# Designing a minibinder against UDP-N-acetylmuramate--alanine ligase

The target is UDP-N-acetylmuramate--alanine ligase from Pseudomonadota, an enzyme that helps build the bacterial cell wall. The site combines strands bearing nonpolar and acidic side chains with nearby helices and loops.

Target sequence: MSDALSSDASPAPAAVPRPPGTAAVPPHSDPLRLEIAAAAARLIADGGLDYGSAKRKAVQMLFDGDTVPRGAMPDNVEVDAALREHLELFDDAHAARVARMRRVALALMRELADYEPYLTGAVWKGIVAEHAPIHIQLFHDDVKDIEIRLLNDGLDFEVGEVPHFRGDGGRRDVEALMMVWRDEPVMLSLYPQDDLRGALRGTPAERGDAAGVERLLAATPGGLE

Starting 93-residue minibinder: SLLDLARRIKQLLDEIKENGDSSHDWDNFFLMLAKLRHELRKSSSDDDESASEIARRLIDYMLEQIKKGKANADDLDEVLDILIDIVEAIEDD

Here is the predicted structure of the unmutated complex.
Amino acid sequence: MSDALSSDASPAPAAVPRPPGTAAVPPHSDPLRLEIAAAAARLIADGGLDYGSAKRKAVQMLFDGDTVPRGAMPDNVEVDAALREHLELFDDAHAARVARMRRVALALMRELADYEPYLTGAVWKGIVAEHAPIHIQLFHDDVKDIEIRLLNDGLDFEVGEVPHFRGDGGRRDVEALMMVWRDEPVMLSLYPQDDLRGALRGTPAERGDAAGVERLLAATPGGLE
Amino acid sequence: SLLDLARRIKQLLDEIKENGDSSHDWDNFFLMLAKLRHELRKSSSDDDESASEIARRLIDYMLEQIKKGKANADDLDEVLDILIDIVEAIEDD
Repeated sequence: MSDALSSDASPAPAAVPRPPGTAAVPPHSDPLRLEIAAAAARLIADGGLDYGSAKRKAVQMLFDGDTVPRGAMPDNVEVDAALREHLELFDDAHAARVARMRRVALALMRELADYEPYLTGAVWKGIVAEHAPIHIQLFHDDVKDIEIRLLNDGLDFEVGEVPHFRGDGGRRDVEALMMVWRDEPVMLSLYPQDDLRGALRGTPAERGDAAGVERLLAATPGGLE
Repeated sequence: SLLDLARRIKQLLDEIKENGDSSHDWDNFFLMLAKLRHELRKSSSDDDESASEIARRLIDYMLEQIKKGKANADDLDEVLDILIDIVEAIEDD
């Protein structure tokens, strides 16, 4: 009866250890949390803002500087749900875009198989606003190996930094490589191999390997084509 | 479209101006500029090649400022307005 919930390491009682988005079962959200989440979703979909910035701006727009009631701020799961609903209602191309971007991501992950690639972010979750980047985490101790590989492949990339996936306000930023690959914007975030164990705790909710991406595409009509 | 992408880039810059900058906000801005540069190269016709080259040079300037850590949202806003005008002209063809 409760075997679907036997993944008890999961905080989600939904009984479905689904790929990205399965944690979108909303609690009893009050109408204000839903309104903030919906406004944040529009800002992410239309403006490309990150979740934190979108929530802050949504509050500014809705409250005009007034105090937000305690407990009214939605969490990222609630924003995910609102974003998915928004894209489904207003973006007829969304399903095709998710499949296309997952195929591109998978192809790149196969090229980078030596570096333990994991797909994360919007493309993994399947809530892809137009122009959302492909975000792949790589777990490999020698960052220079990765950079040399990309240079040998003739790829132009730029170096930046992003918060660690376990990040506490940007403490321990990691190197990111930014490029366009097969017409898609790509961010590769680079982690030492010791971080892989922590990343697996968020799998499959927050990320997945190439086999995980293959499974998502196989479940989608025409996804692997 | 090119213009839709350029306007999204403008929205990102407006957010940076309102809320201060973080490295992540500039990374997103960088990626969208790189995407627009790529699309301009793909979509150039012979008739639009001069305008497309000028647009790509403006993008390269902005990318360079970000790489050097010298990105200033007000300065880039002026450059981005010129870029949007050029993209509008390209798409009006």

All structures and outcomes here are computed predictions, and none rests on measured binding. Each mutant is made from the best design so far, and residues belong to the binder unless marked as the target's.

Mutant 1. What happens when Ala34 changes to Tyr and Lys35 to Leu, both in helix 2? Result: the ranking is about the same, and neither mutation is kept. Ala34 only grazes target Val180, whereas Tyr34 hydrogen-bonds to target Asp156 and lies against target Glu158 and Met179. Leu35 exchanges lysine's hydrogen bond to the target's Asp183 backbone for contact with its Val180 and Pro185. Nearby packing is lost, so gains and losses may cancel.

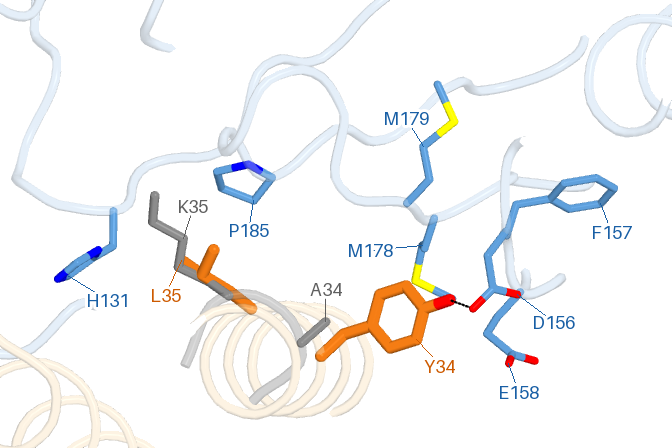
Ala34 to Tyr and Lys35 to Leu near target Asp156, Glu158 and Pro185, with old side chains gray, new ones orange and target residues blue. Only one of the repeated predictions is pictured each time, with dashes for its possible hydrogen bonds; the discussion ignores those that don't recur across predictions.

Mutant 2. How does Gln11 to Thr in helix 1 fare with His38 to Tyr in helix 2? Result: the pair is strongly disfavored by the calculation. Gln11 originally rests on target Gly47, while His38 touches target Val180 and hydrogen-bonds to target Asp183. Tyrosine may be too large there, but the mutant cannot be placed reliably, so its contacts are unknown.

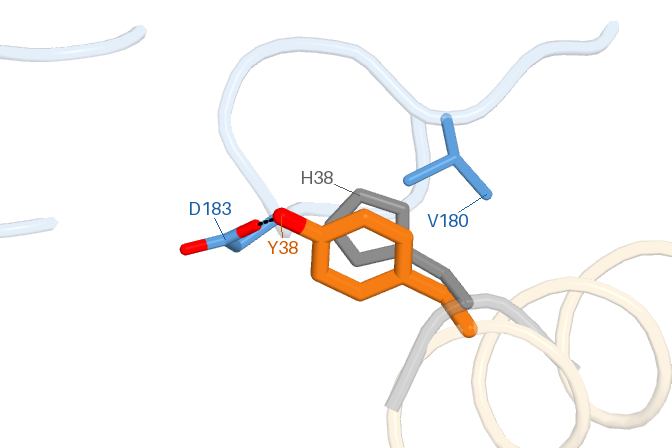
His38 to Tyr beside target Val180 and Asp183.

Mutant 3. What about Glu15 to Val in helix 1, Asn19 to Gln in the following loop and Asp27 to Asn in helix 2? Result: this mutant ranks better and becomes the best design so far. Val15 gives up a salt bridge to target Lys57 but stays against target Leu49, a suitably nonpolar partner. The longer Gln19 gains a hydrogen bond to target Arg56. Asn27 still touches target Met178 and adds a hydrogen bond to the target's Glu161 backbone. Removing a negative charge beside these acidic strands plausibly helps, though the three effects cannot be separated.

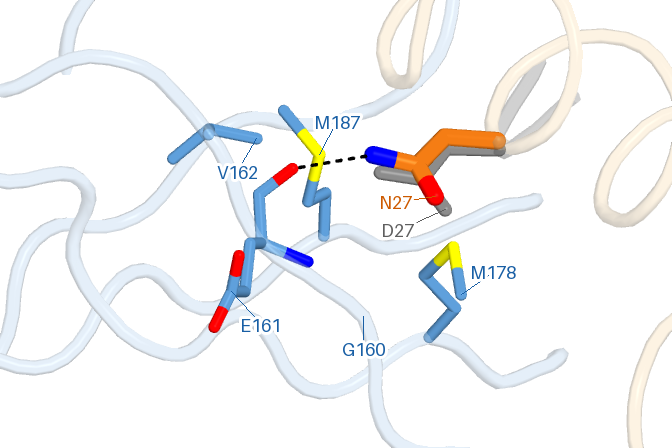
Asp27 to Asn with target Glu161, Val162 and Met178.

Mutant 4. How does the design respond to Glu18 to Thr in helix 1 and Lys42 to His in helix 2? Result: it is predicted to bind more weakly. Glu18 forms a salt bridge with target Lys57, and Lys42 with target Asp183. The shorter, largely uncharged replacements keep neither pairing, a likely reason for the drop.

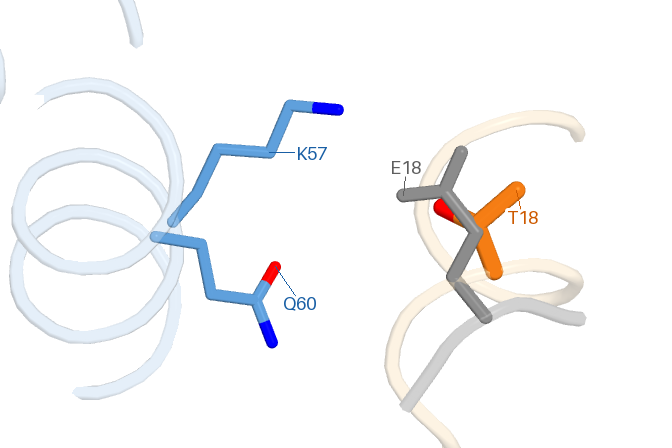
Glu18 to Thr near target Lys57 and Gln60.

Mutant 5. What follows from Leu31 to Ile, Lys35 to Arg and His38 to Asp in helix 2, plus Lys67 to Ile in helix 3? Result: the mutant ranks far lower, and its placement is uncertain. Beforehand, Leu31 nestles among target Pro133, Met178 and Pro185, Lys35 and His38 hydrogen-bond to target Asp183, and Lys67 pairs with target Glu158. Asp38 could repel its acidic neighbor and Ile67 cannot form a salt bridge, but any of the four may contribute.

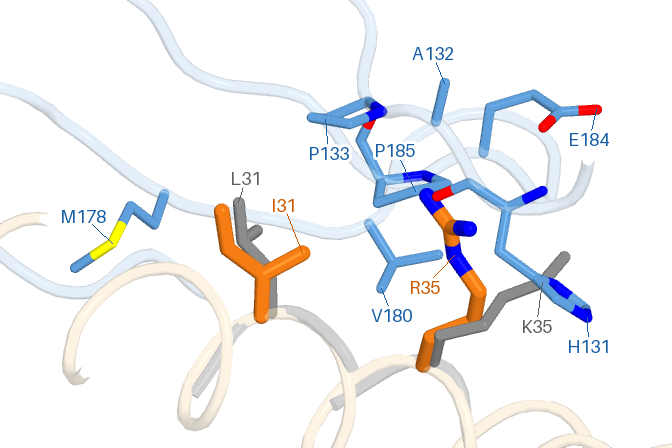
Leu31 to Ile and Lys35 to Arg, overlaid on the earlier design's pose near target Pro133, Met178 and Pro185.

Mutant 6. Where do Asp4 to Asn and Val15 to Phe in helix 1, with His38 to Arg and Lys42 to Arg, leave the design? Result: it ranks worse. Asn4 removes a like charge near target Glu130, and Phe15 reaches target Lys57 as well as target Leu49. Both arginines form salt bridges with target Asp183. These contacts look helpful and explain the outcome poorly, although His38's hydrogen bond and its contact with target Val180 are gone.

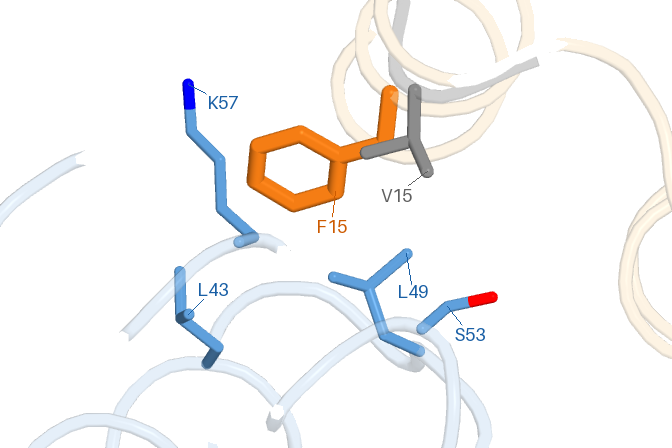
Val15 to Phe beside target Leu49 and Lys57.

Mutant 7. What do Gln19 to Glu and Asn27 to Arg do? Result: the pair is computed to be unfavorable. The hydrogen bond from position 19 moves from target Arg56 to target Ser53. Arg27 meets target Val162 but abandons asparagine's contacts with the target's Met178 and Glu161 backbone. Local fit may matter more here than adding positive charge near an acidic surface.

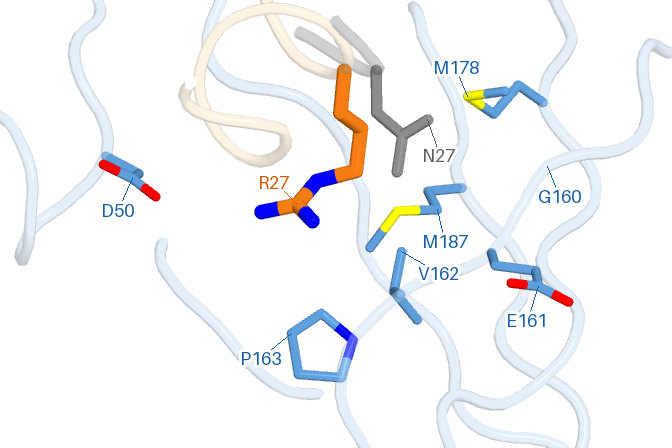
Asn27 to Arg among target Glu161, Val162 and Met178.

Mutant 8. How do Arg8 to Asn in helix 1, Lys35 to Thr, His38 to Leu and Lys67 to His fare together? Result: they are disfavored by the calculation. Asn8 still hydrogen-bonds to the target backbone but loses arginine's salt bridge to target Glu130. His67 replaces the salt bridge to target Glu158 with a hydrogen bond, and neither Thr35 nor Leu38 keeps a hydrogen bond to target Asp183. New polar contacts elsewhere apparently do not compensate.

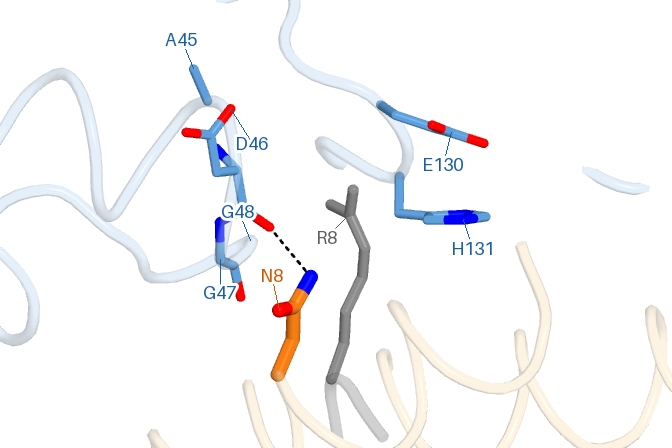
Arg8 to Asn near target Asp46, Gly47, Glu130 and His131.

Mutant 9. What is the effect of Leu5 to Ile in helix 1 with Leu31 to Phe? Result: the mutant is predicted to bind far more weakly. Ile5 rests against target His131, as leucine does. Phe31 keeps target Met178 but shifts from the target's Pro133 and Pro185 to its Val186 and Met187. The rigid ring may fit this patch poorly despite being nonpolar.

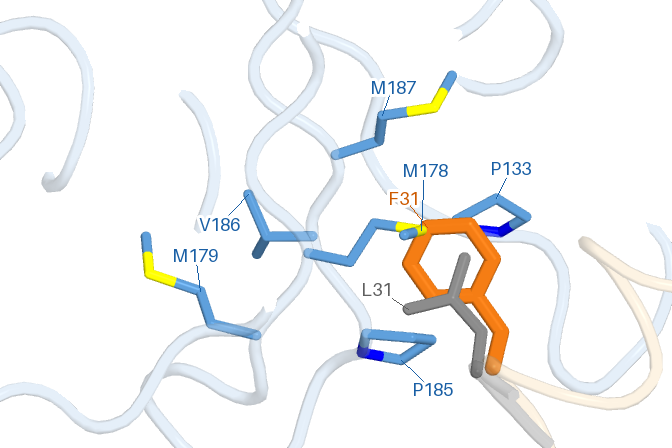
Leu31 to Phe with target Pro133, Met178, Pro185 and Met187.

Mutant 10. What comes of Gln11 to Ser with Phe30 to Met in helix 2? Result: the pair is favored by the calculation and carried forward. Gln11 by now only brushes the target, and Ser11 makes no lasting contact. Met30 retains phenylalanine's contact with target Met178 but lets go of target Glu158. Meanwhile, Arg37 and Arg41 gain salt bridges to target Glu158 and Asp156, respectively, and Leu31 reaches target Val186. Flexible methionine may let helix 2 settle better on the strands.

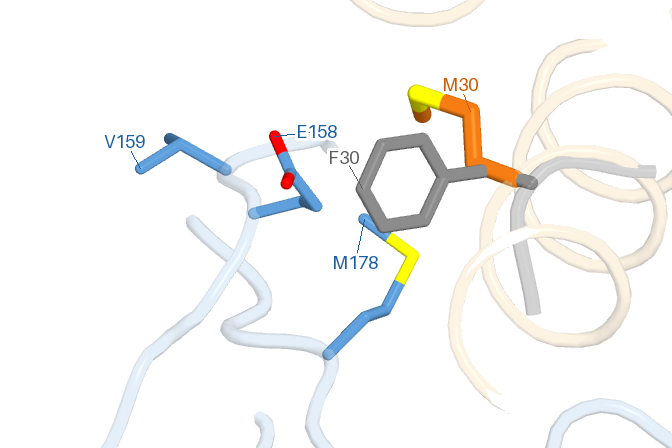
Phe30 to Met beside target Glu158, Val159 and Met178.

Mutant 11. How does Arg8 to Gln do alongside His24 to Glu in helix 2? Result: the ranking hardly moves, so the best design so far stands. Gln8 loses a hydrogen bond to the target's Glu130 backbone, stays against target His131 and picks up target Gly47. Glu24 lies against target Asp50 and Pro163 as histidine does, and the like charge near that aspartate brings no evident net penalty.

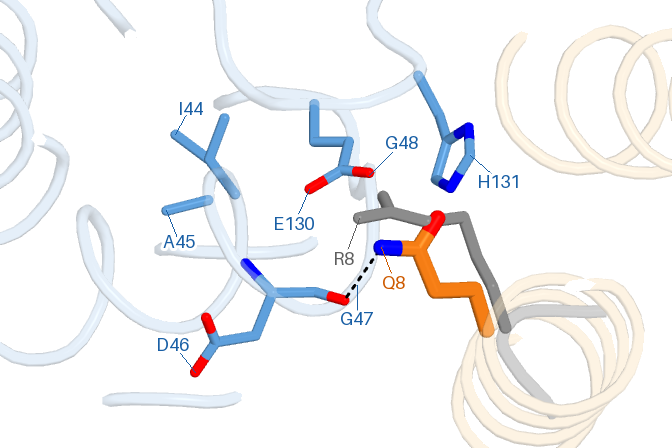
Arg8 to Gln near target Gly47, Glu130 and His131.

Mutant 12. What about four helix 2 mutations: Asp25 to Gln, Met30 to Tyr, Leu31 to Phe and Lys42 to Arg? Result: the set is computed to be highly unfavorable. Gln25 keeps a hydrogen bond to target Ser53, Tyr30 adds one to the target's Met178 backbone, and Phe31 adds target Met187 to leucine's contacts. However, Arg42 loses the salt bridge to target Asp183, and Arg8, Met32 and Arg37 also lose contacts. The larger rings may unsettle the wider interface even as they touch more locally.

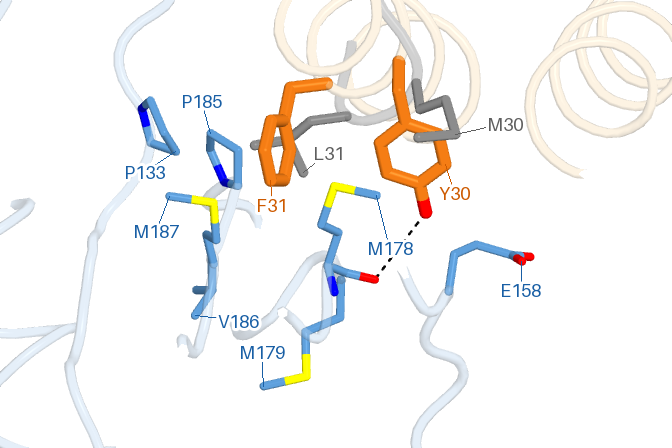
Leu31 to Phe and Met30 to Tyr with target Glu158, Met178 and Pro185.

Mutant 13. What happens with Arg8 to Lys, His24 to Asn, Leu63 to Lys in helix 3 and Asp93 to Glu at the chain's end? Result: the calculation is essentially indifferent, and none is kept. Lys8 and Lys63 gain salt bridges to target Glu130 and Glu158, respectively, while Arg37 and Arg41 lose theirs, perhaps an even trade. Asn24 parts from target Pro163, and position 93 has no stable partner in either form.

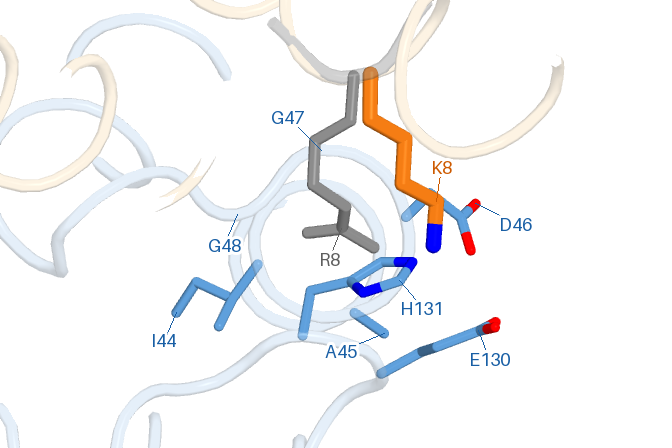
Arg8 to Lys beside target Glu130 and His131.

Mutant 14. How does the design take Gln19 to Gly, Ser23 to Asp in helix 2 and Leu31 to Lys? Result: it ranks far worse, with no dependable model of the complex. Glycine cannot keep glutamine's side-chain hydrogen bonds, and Asp23 adds negative charge where serine skims target Glu161. Lys31 would put a charge into leucine's nonpolar patch, a plausible but unproven cause.

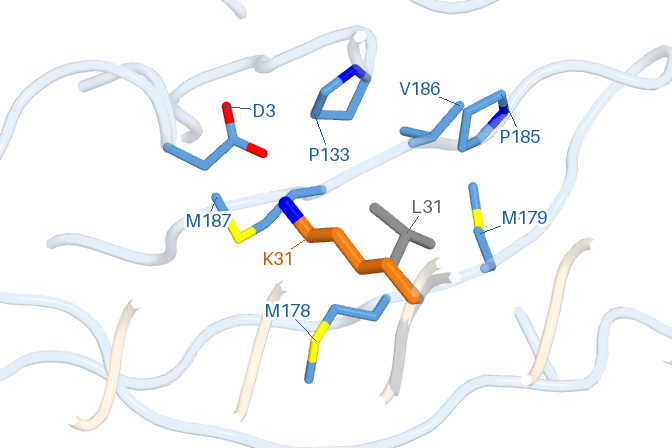
Leu31 to Lys, overlaid on the earlier design's pose among target Pro133, Met178, Pro185 and Val186.

Mutant 15. What do Arg8 to Gln, Gln19 to Gly, Ala34 to Leu and Lys67 to Arg do together? Result: the mutant is predicted to bind more tightly and becomes the best design so far. Leu34 lies against target Glu158 and Met178, which alanine does not reach, and Arg67 preserves the salt bridge to that glutamate. Gln8 again touches target Gly47 and His131. Gly19 gives up hydrogen bonds to target Ser53 and Arg56, and the salt bridges from Arg37 and Arg41 disappear. The added packing may outweigh these losses, but Leu34 is never tested alone.

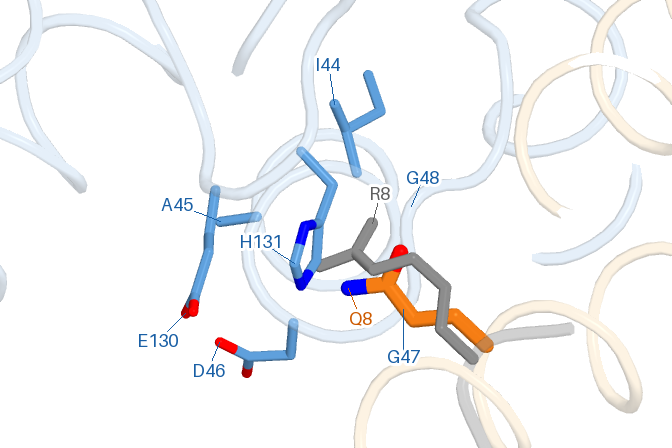
Arg8 to Gln with target Asp46, Gly47 and His131.

Mutant 16. What changes with His24 to Glu and Lys35 to Met? Result: the mutant ranks about level and is not adopted. Glu24 stays on target Pro163 while bringing a like charge near target Asp50. Met35 keeps target Pro185 and swaps the hydrogen bond to the target's Asp183 backbone for contact with its Val180 and Glu184, suggesting that packing can stand in for that bond.

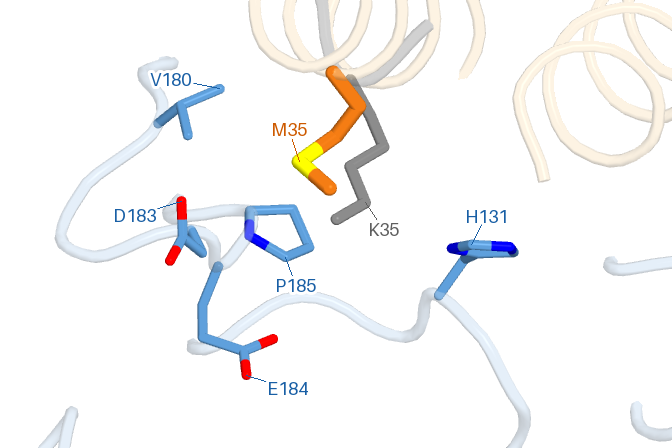
Lys35 to Met near target Val180, Asp183, Glu184 and Pro185.

The best design overall is mutant 15, which ranks far higher than the start and has a confidently predicted interface. It carries Arg8 to Gln, Gln11 to Ser, Glu15 to Val, Asn19 to Gly, Asp27 to Asn, Phe30 to Met, Ala34 to Leu and Lys67 to Arg.

Final sequence: SLLDLARQIKSLLDVIKEGGDSSHDWNNFMLMLLKLRHELRKSSSDDDESASEIARRLIDYMLEQIRKGKANADDLDEVLDILIDIVEAIEDD

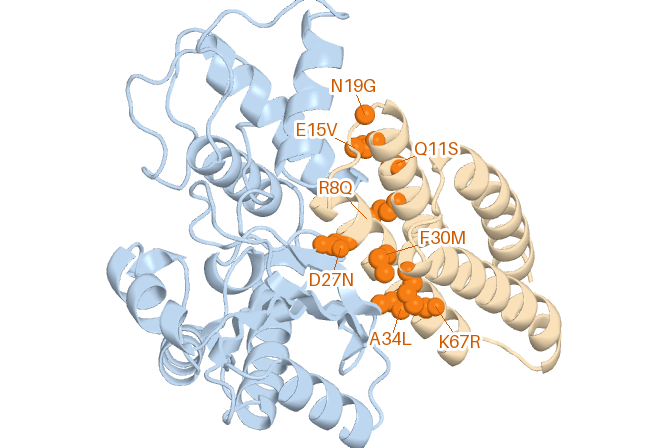
The whole final complex, with the target pale blue, the binder pale orange and side chains that differ from the start as orange spheres.

What does this target want from a binder? The predictions favor a helix that lays medium-sized nonpolar side chains around target Met178: Met30, Leu31 and Leu34, with Leu31 also reaching target Pro133 and Pro185. Polar partners border this patch. Asn27 bonds to the target's Glu161 backbone, His38 and Lys42 engage target Asp183, and a positive side chain at 67 pairs with target Glu158. On helix 1, Leu5 and Gln8 cover target His131, and Val15 meets target Leu49. Positions 8, 24 and 35 appear to accept several kinds of side chain.

Because the mutations come in groups, advice on any single position is an inference. Even so, the predictions favor leaving Leu31, His38 and Lys42 alone: every mutant with Ile, Phe or Lys at 31 ranks far lower, and every mutant that replaces either of the other two ranks lower as well. They also argue against crowding the central patch with aromatic rings, or adding local contacts at the expense of the surrounding interface.